# Mutating a minibinder against an HTH crp-type domain-containing protein

The target was an HTH crp-type domain-containing protein from Cyanobacteriota.

Target sequence: MITNQAEQLRPGKRICLQPSQALAFSRSAADQWLAINISDGIIRLATSQQQDSADITLAFLSHSDSGLIHHPTNQQLHIEAITETTFEILKQPIPDRDNKDVLSEWLFELHLIRNPRRAEKRLKALLELLVERLGKRTAEGFKLEFLLPHSRIAEIIGTTRSTVSRSIGSLRESGQIIINNDLNTLTLPLEQHNPER

Starting binder: GLKAELRKEVKKAVKEFEEKTGHKVKFQIFDLDDDDDDELILIKIDVKPKNGSSDNDERRELSSLATKAILKAFEQLQ

In silico complex, binder last:
């Protein structure tokens, strides 16, 4: 069921976003927890810095990544729909002793991929992370069923949009990635294929 | 109330964004939970590029900039 009635949105009810639509949260006067249950699609969780235009990406969440998100006092928080997505948000759910800490895993991984000194290696690390967490295995390799804009990639790996564009081109020419713009997919070929290509 | 004041500041921020960029922004403000006087307010943001979005990079960058302009409105009230 597709909901397109913005006036029908209620806390703890389904929220539907089209690609690129965003959901911004007011700052909380006190620490709180948000349970985010994603039934379909992929969202990007991010925070904003006021002194520059760059976002800080905190996580990419899908149905397999539903869990609790800590919303600290004075933290700006927003969601961007990567794909068409349906999810619900609940405030202060009854705590579970074994709550999934998916945000912490994403933050750790997103920090780790910034370690390589060369931008192209950071790009490859990001793509590998995305297919591992959000992609699927196919006969051609690991497939990601969305494309991030080059400016978003540049934000995440700490470089320029032009450097990302050139690095993507290089990886395509060498056969390390396959991009289908008509389907908005990116594939990392299987490891048993000849990687020199 | 706070929600009404927020709406005024958000409209102001959106108008400034639209004048600078030439793109339209639709937004909706609502509460997360209606059975408690919780102050967590959500804003749904939809940027409408003036000639249709054929450039994924441009569309998402505009959405990010509009989101930041709207988030700044929260700071005017807090």
């Amino acid at each position: 069921m597709i909901t397109n009635q913005a006036e029908q949105l209620r806390p703890g009810k389904r929220i539907c976003l089209q690609p690129s639509q965003a959901l911004a949260f007011s700052r909380s006067a006190a620490d709180q927890w948000l349970a985010i249950n994603i039934s379909d699609g992929i969202i990007r969780l991010a925070t904003s810095q006021q002194q520059d235009s760059a976002d800080i990406t905190l996580a990419f969440l899908s149905h397999s990544d539903s869990g609790l998100i800590h919303h600290p006092t004075n933290q700006q928080l927003h969601i961007e729909a990567i794909t068409e997505t349906t999810f619900e948000i609940l405030k202060q759910p009854i705590p579970d002793r074994d709550n999934k800490d998916v945000l912490s895993e994403w933050l750790f991984e997103l920090h780790l991929i910034r370690n390589p000194r060369r931008a192209e290696k950071r790009l490859k690390a990001l793509l590998e992370l995305l297919v591992e967490r959000l992609g699927k295995r196919t006969a051609e390799g690991f497939k990601l069923e969305f494309l991030l804009p080059h400016s978003r990639i540049a934000e995440i790996i700490g470089t320029t949009r032009s450097t990302v564009s050139r690095s993507i081109g290089s990886l395509r020419e060498s056969g390390q990635i396959i991009i289908n713009n008509d389907l908005n997919t990116l594939t990392l070929p299987l490891e048993q294929h000849n990687p020199e290509r | 109330g706070l929600k009404a004041e927020l709406r005024k500041e958000v409209k102001k921020a959106v108008k400034e964004f639209e004048e600078k960029t030439g793109h339209k922004v639709k937004f909706q403000i609502f509460d997360l939970d209606d059975d408690d006087d919780d102050e967590l307010i959500l804003i749904k943001i939809d940027v409408k590029p003036k000639n249709g979005s054929s450039d994924n990079d441009e569309r998402r960058e505009l959405s990010s900039l509009a989101t930041k302009a709207i988030l700044k409105a929260f700071e005017q009230l807090q």

All structures and binding outcomes described here were computed, not measured.

## p.Lys44Asp

Lys44, on the binder's second strand, lay against target Leu17 and hydrogen-bonded to the backbone of Cys16. The p.Lys44Asp variant was dropped, as it was predicted to bind far worse than the starting design.

Aspartate exchanged those contacts for a hydrogen bond to target Gln21. Binder Asp46 lost its own bond to that glutamine, and the binder moved. A short, negative side chain probably made a poor cover for hydrophobic Leu17.

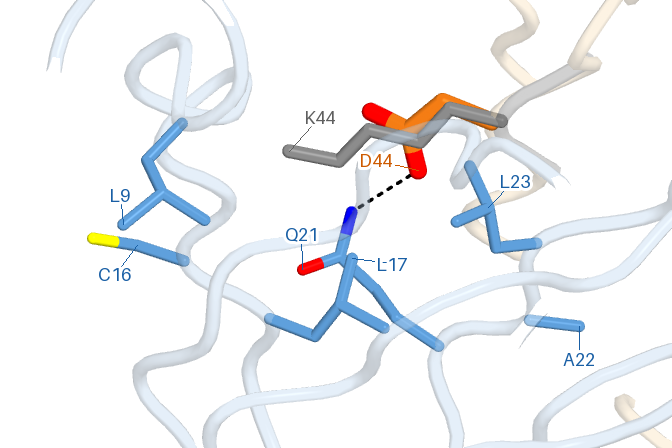
The p.Lys44Asp mutation, with the old side chain gray, the new one orange, and target residues including Cys16, Leu17 and Gln21 blue. These views use one predicted model apiece and draw its polar contacts as dashes; only those that persist from model to model count as bonds in the text.

## p.Asp38Glu, p.Leu42Met, p.Asp55His and p.Glu75Arg

Binder Leu42 rested on target Leu23 and Phe25, while Glu75 formed a salt bridge with target Arg27. Binder Asp38 and Asp55 made little or no contact. When assessed, this variant was predicted to bind about as strongly as the starting sequence, which remained the working design.

Methionine kept leucine's partners and added target Ile89, and Arg75 bonded to the backbone of target Ser48. These contacts may simply have been an even trade for the old ones.

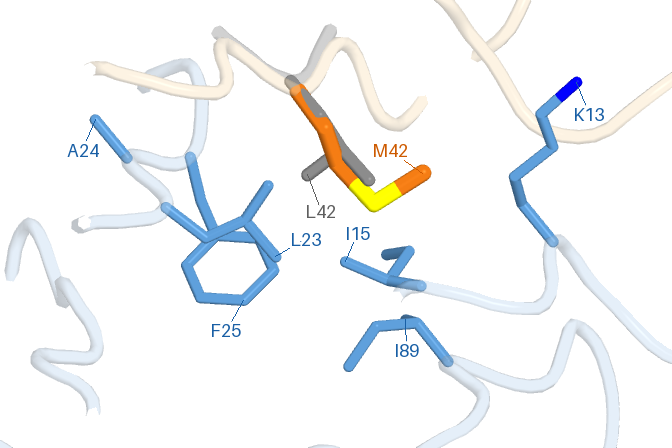
The p.Leu42Met mutation beside target Leu23, Phe25 and Ile89.

## p.Leu42Glu, p.Leu65Asn, p.Leu71Val and p.Glu75Tyr

Binder Leu42 sat on the hydrophobic patch, Leu71 and Glu75 met target Gln76 from the second helix, and Leu65 had no lasting partner. With these mutations present, predicted binding appeared greatly diminished, and none was kept.

The binder repositioned, losing backbone hydrogen bonds to target Ala24 and Ser26. Its Glu42 ended up by target Leu17, and its Val71 and Tyr75 by target His78. Burying a charge is costly, so Glu42 was a plausible cause, though it was never tested alone.

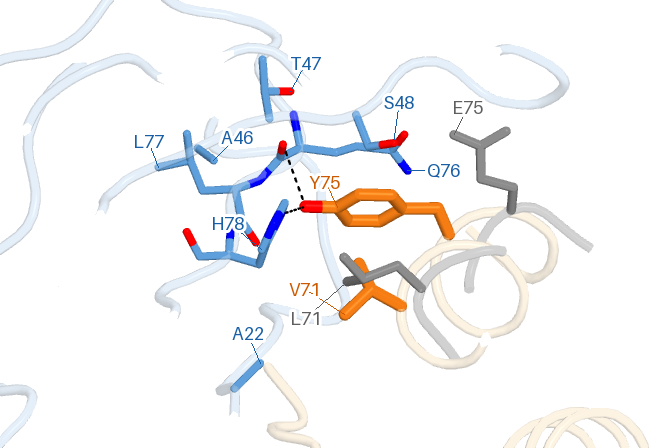
The p.Glu75Tyr and p.Leu71Val mutations near target Ser48, Gln76, Leu77 and His78, with the old binder overlaid on the new pose.

## p.Arg60Phe

Arg60, on the binder's second helix, lay among target Ser20, Ile82 and Pro149, forming a salt bridge with Glu80 and hydrogen bonds to nearby backbone. The p.Arg60Phe mutation left a stronger predicted binder, which became the working design.

The ring nestled against target Pro19, Ser20, Glu80, Ile82 and Pro149, and its backbone bonded to target Arg152. Prolines and isoleucine offer nonpolar surface, and covering it with an aromatic ring was probably worth more than arginine's polar bonds.

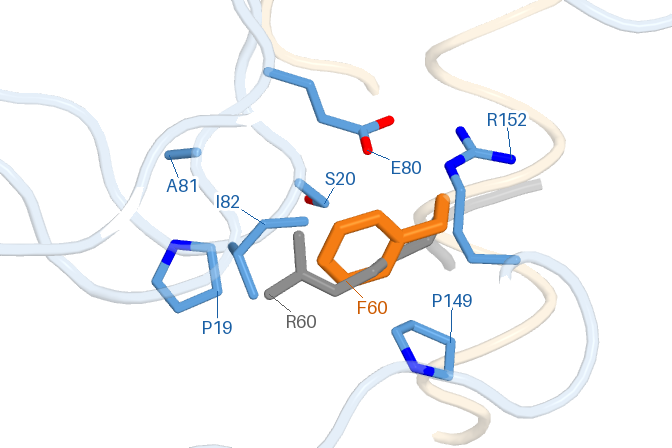
The p.Arg60Phe mutation among target Pro19, Ser20, Glu80, Ile82 and Pro149.

## p.Leu6Ile, p.Leu32Trp, p.Asp35Leu and p.Phe74Arg

Binder Leu32 touched target Ile89 and Lys91 from a loop, and binder Phe74 covered target Phe25, Ser26 and Gln76. The binder's Leu6 and Asp35 only grazed the surface. This variant was discarded, with much weaker predicted binding than the working design.

The binder settled differently. Trp32 retained leucine's partners, but Arg74 replaced the ring's packing with a hydrogen bond to the backbone of target Arg27. That lost packing may have contributed, although the mutations' effects could not be separated.

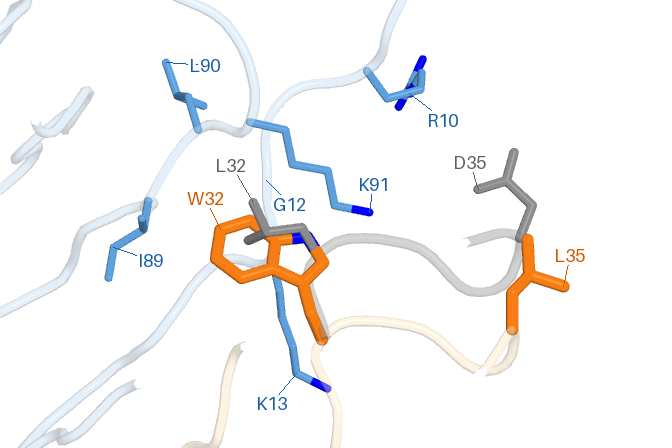
The p.Leu32Trp and p.Asp35Leu mutations near target Ile89, Leu90 and Lys91.

## p.Leu71His

Binder Leu71 leaned on target Ala24 and Gln76. In the computed assessment, the p.Leu71His variant bound about as well as the working design and was not adopted.

Histidine preserved those contacts and added hydrogen bonds to target Ser48 and the backbone of Leu77. Polar groups must give up water to bond with each other, which may explain why extra bonds brought no clear benefit.

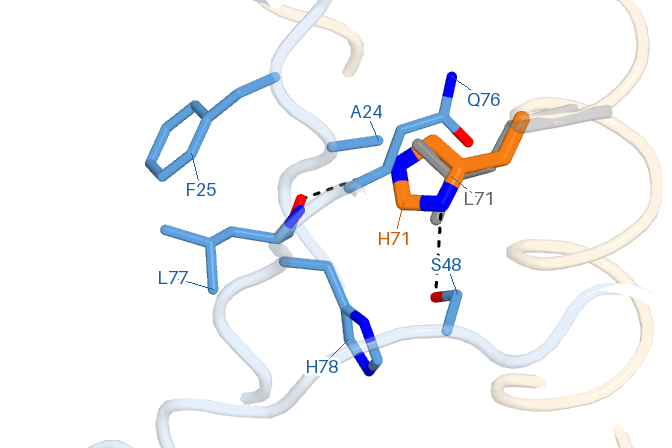
The p.Leu71His mutation beside target Ala24, Ser48, Gln76 and Leu77.

## p.Phe30Met, p.Ile45Asn, p.Asp57Met and p.Phe60Val

Binder Phe30 touched target Lys13 and Ile15, and Ile45 paired backbones with target Ala22. Binder Asp57 bonded to target His150, Ser151 and Arg161, while Phe60 occupied the site by target Ile82. With all four replaced, modelled binding appeared sharply reduced, so the working design stood.

Met57 lost aspartate's polar bonds, Val60 reached only target Pro149, and Asn45 hardly made contact. The strand pairing also slipped, with binder Ile41 meeting target Ala24 instead of Ser26. Weakening several anchors together probably let the binder slide.

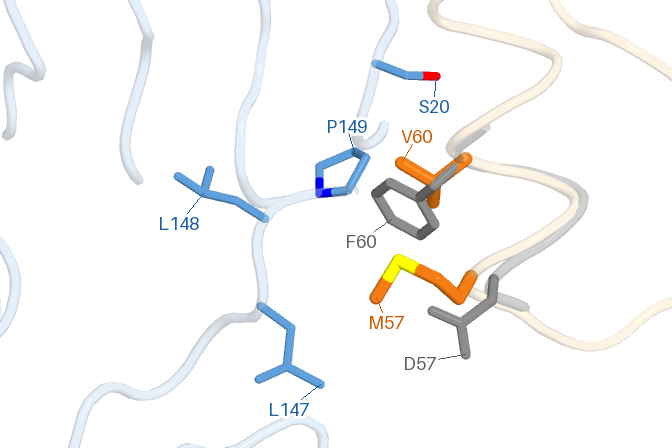
The p.Asp57Met and p.Phe60Val mutations near target Leu147, Leu148 and Pro149, with the old binder overlaid on the new pose.

## p.Leu40Phe, p.Asp46Lys, p.Asn56Phe and p.Ser63Asp

Binder Leu40 contacted target Phe25 and Arg27, and Asn56 brushed target Pro149. Binder Asp46 and Ser63 hydrogen-bonded to target Gln21 and the Ser20 backbone, respectively. These mutations left a weaker predicted binder and were set aside.

Phe40 additionally reached target Ile89, and Phe56 lay along target Leu147 to Pro149. However, Lys46 made no hydrogen bond to Gln21, and Asp63 bonded to the side chain of Ser20 instead of its backbone. The altered charges and polar contacts may have outweighed the added packing.

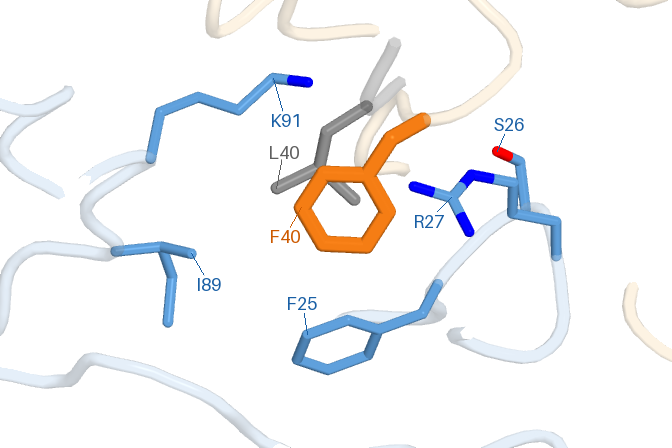
The p.Leu40Phe mutation beside target Phe25, Arg27 and Ile89.

## p.Leu40Tyr, p.Ile43Val, p.Asn56Arg and p.Leu71His

Leu40, in the loop before the binder's second strand, touched target Phe25 and Arg27. Binder Ile43 paired backbones with target Ala24, Asn56 skimmed target Pro149, and Leu71 met target Ala24 and Gln76. This variant was a keeper: predicted to bind better, it became the working design.

Tyr40 spread across target Phe25, Ser26, Ser28, Gln32, Leu34 and Lys91, and hydrogen-bonded to the target's His71. Arg56 bonded to the backbones of target Ile82 and Leu147, Val43 maintained the strand pairing, and the binder's own His71 bonded to target His78.

Tyrosine suits a partly polar surface, and arginine can reach distant backbone oxygens. Both were plausible contributors, since p.Leu71His alone had changed little, but no single mutation could be credited.

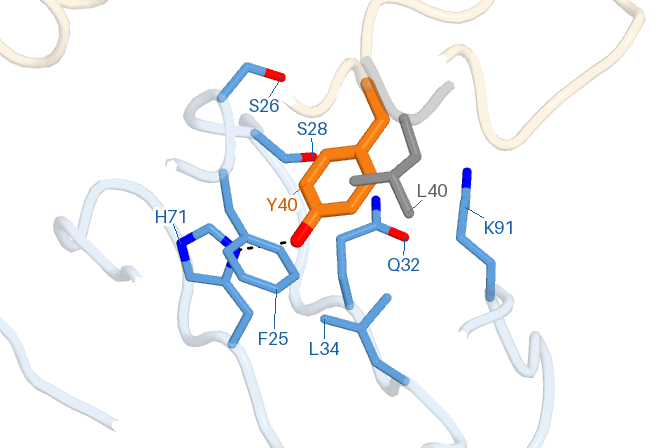
The p.Leu40Tyr mutation among target Phe25, Ser28, Gln32, Leu34 and His71.

## p.Lys44His

Binder Lys44 still contacted target Leu17 and the Cys16 backbone. On assessment, the p.Lys44His variant roughly matched the working design in predicted binding, so lysine stayed.

Like aspartate earlier, histidine gave up the Cys16 bond for one to target Gln21, but it remained against Leu17. This suggested that covering the leucine, or avoiding negative charge, mattered more than the bond to Cys16.

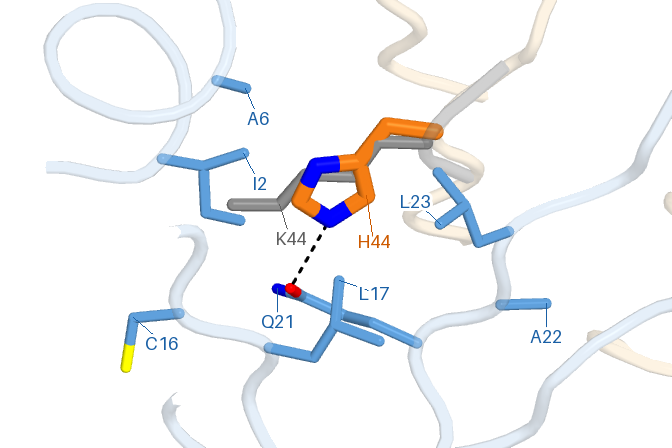
The p.Lys44His mutation near target Cys16, Leu17 and Gln21.

## p.Glu61Asp

Glu61, on the binder's second helix, hydrogen-bonded to target Ser151 and formed a salt bridge with Arg152. In the presence of p.Glu61Asp, predicted binding appeared essentially unaffected, and glutamate was retained.

Aspartate kept the serine bond and paired with target Arg161 instead. With arginines close together here, either acid could apparently find a partner.

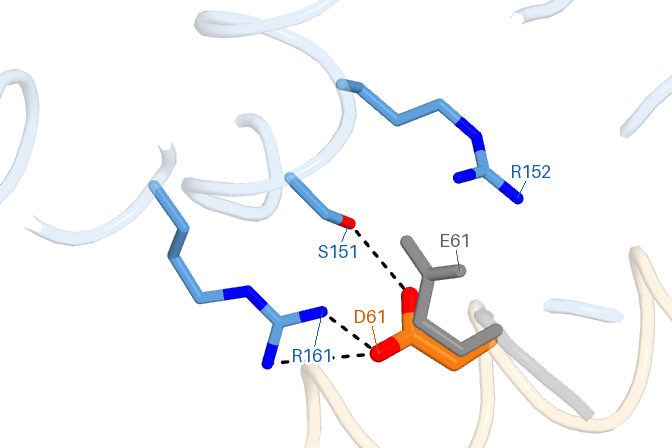
The p.Glu61Asp mutation beside target Ser151, Arg152 and Arg161.

## p.Leu32Thr, p.Ile41Thr, p.Leu42Ile and p.Phe74Val

Binder Leu32 touched target Lys13 and Ile89 to Lys91, while Ile41 paired with target Ser26. Binder Leu42 covered target Leu23 and Phe25, and Phe74 spanned target Ala24 to Arg27. The mutations left the binder weaker in the prediction and were not carried forward.

Thr41 and Ile42 preserved the strand's contacts, but Thr32 reached only target Ile89, and Val74 only target Ser26. Binder Tyr40 also lost some packing. The smaller side chains likely covered too little surface.

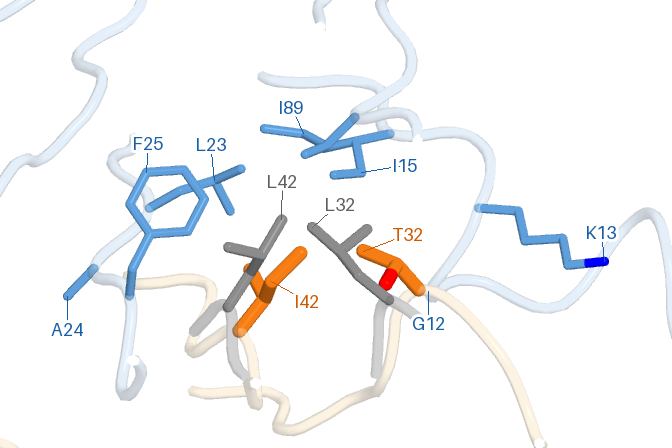
The p.Leu42Ile and p.Leu32Thr mutations near target Lys13, Leu23, Phe25 and Ile89.

## p.Asp57Glu

Binder Asp57 bonded to the backbone of target His150 and formed a salt bridge with Arg161. The p.Asp57Glu variant offered no clear predicted gain or loss, leaving the working design unchanged.

Glutamate lost the salt bridge but held on to His150 and added bonds to target Ser151. Either acid seemed suited to the start of this target helix, where backbone NH groups are typically available.

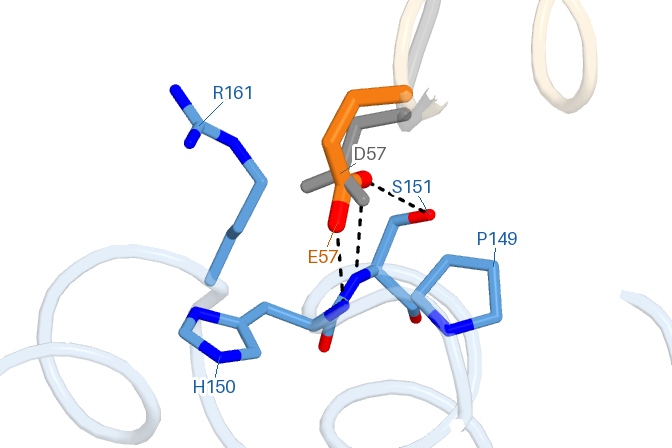
The p.Asp57Glu mutation beside target Pro149, His150, Ser151 and Arg161.

## p.Asp31Tyr, p.Leu42Ala, p.Asp46Glu and p.Arg59Tyr

Binder Asp31 and Arg59 sat at the fringe of the interface, Leu42 lay on target Leu23 and Phe25, and Asp46 bonded to target Gln21. Binding of this variant was computed to be about as strong as that of the working design, which stayed in place.

Neither tyrosine engaged the target appreciably. Ala42 still touched leucine's partners, and Glu46 rested against Gln21 without the hydrogen bond. In this combination, neither that bond nor bulk at position 42 seemed essential.

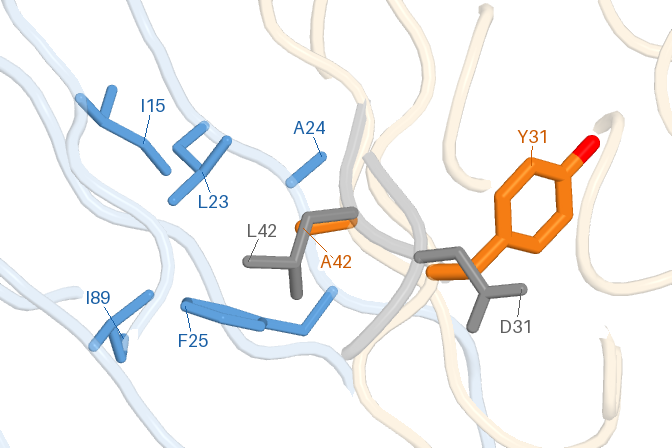
The p.Leu42Ala and p.Asp31Tyr mutations with target Ile15, Leu23, Phe25 and Ile89.

## p.Val43Met, p.Thr67Trp, p.Ile70Lys and p.Phe74Trp

Binder Val43 paired with target Ala24, which binder Ile70 only grazed. Thr67 touched target His78, and Phe74 lay along target Ala24 to Arg27. With these mutations, predicted binding appeared far weaker, and the variant was rejected.

Met43 kept the backbone pairing, while Trp67 and Lys70 both pressed against Ala24. Trp74 contacted only target Ser26, with which binder Glu39 and Tyr40 lost contacts. Larger side chains may have crowded this region, though the contacts did not single out a cause.

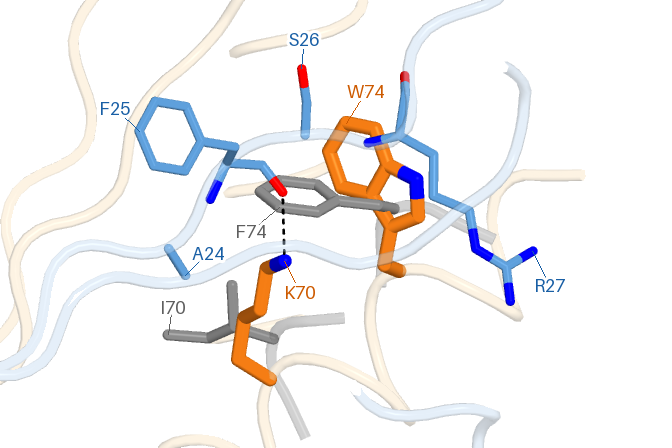
The p.Phe74Trp and p.Ile70Lys mutations near target Ala24, Phe25, Ser26 and Arg27.

## The resulting design

The best predicted binder combined p.Arg60Phe with p.Leu40Tyr, p.Ile43Val, p.Asn56Arg and p.Leu71His.

Final binder: GLKAELRKEVKKAVKEFEEKTGHKVKFQIFDLDDDDDDEYILVKIDVKPKNGSSDRDERFELSSLATKAIHKAFEQLQ

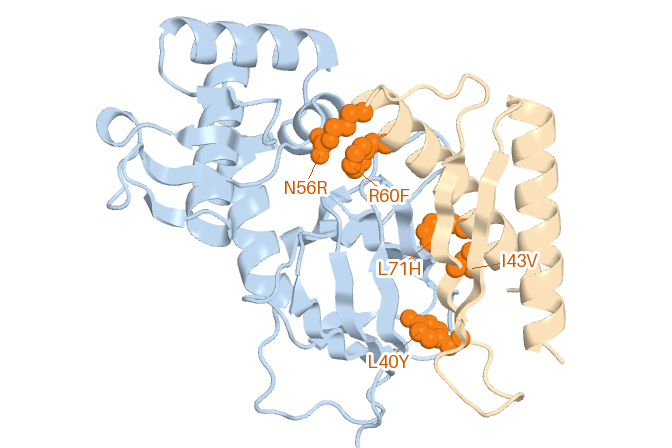
The final complex, with the target pale blue, the binder pale orange, and side chains that differ from the start shown as orange spheres.

## What this target wants from a binder

The predictions favored a binder strand whose positions 41, 43 and 45 paired backbones with target Ser26, Ala24 and Ala22. Along it, position 42 accepted leucine, methionine or alanine against target Leu23 and Phe25, and position 44 accepted lysine or histidine over target Leu17.

The clearest side-chain preference was for phenylalanine at binder position 60, against target Ile82 and Pro149. Nearby, either acid served at binder positions 57 and 61, facing the region around target Ser151 and Arg161. Binder Tyr40 and Arg56, which combined packing with hydrogen bonds, were favored as part of a group.

The predictions argued against aspartate at binder position 44 and, less directly, against charge at 42, bulk at 67 alongside lysine at 70, and anything that disturbed the strand pairing. They also favored keeping binder Leu32 and Phe74, since every variant replacing them fared worse, though always with other mutations present. Overall, they favored well-fitted packing around an intact strand, while extra hydrogen bonds alone did not guarantee a gain.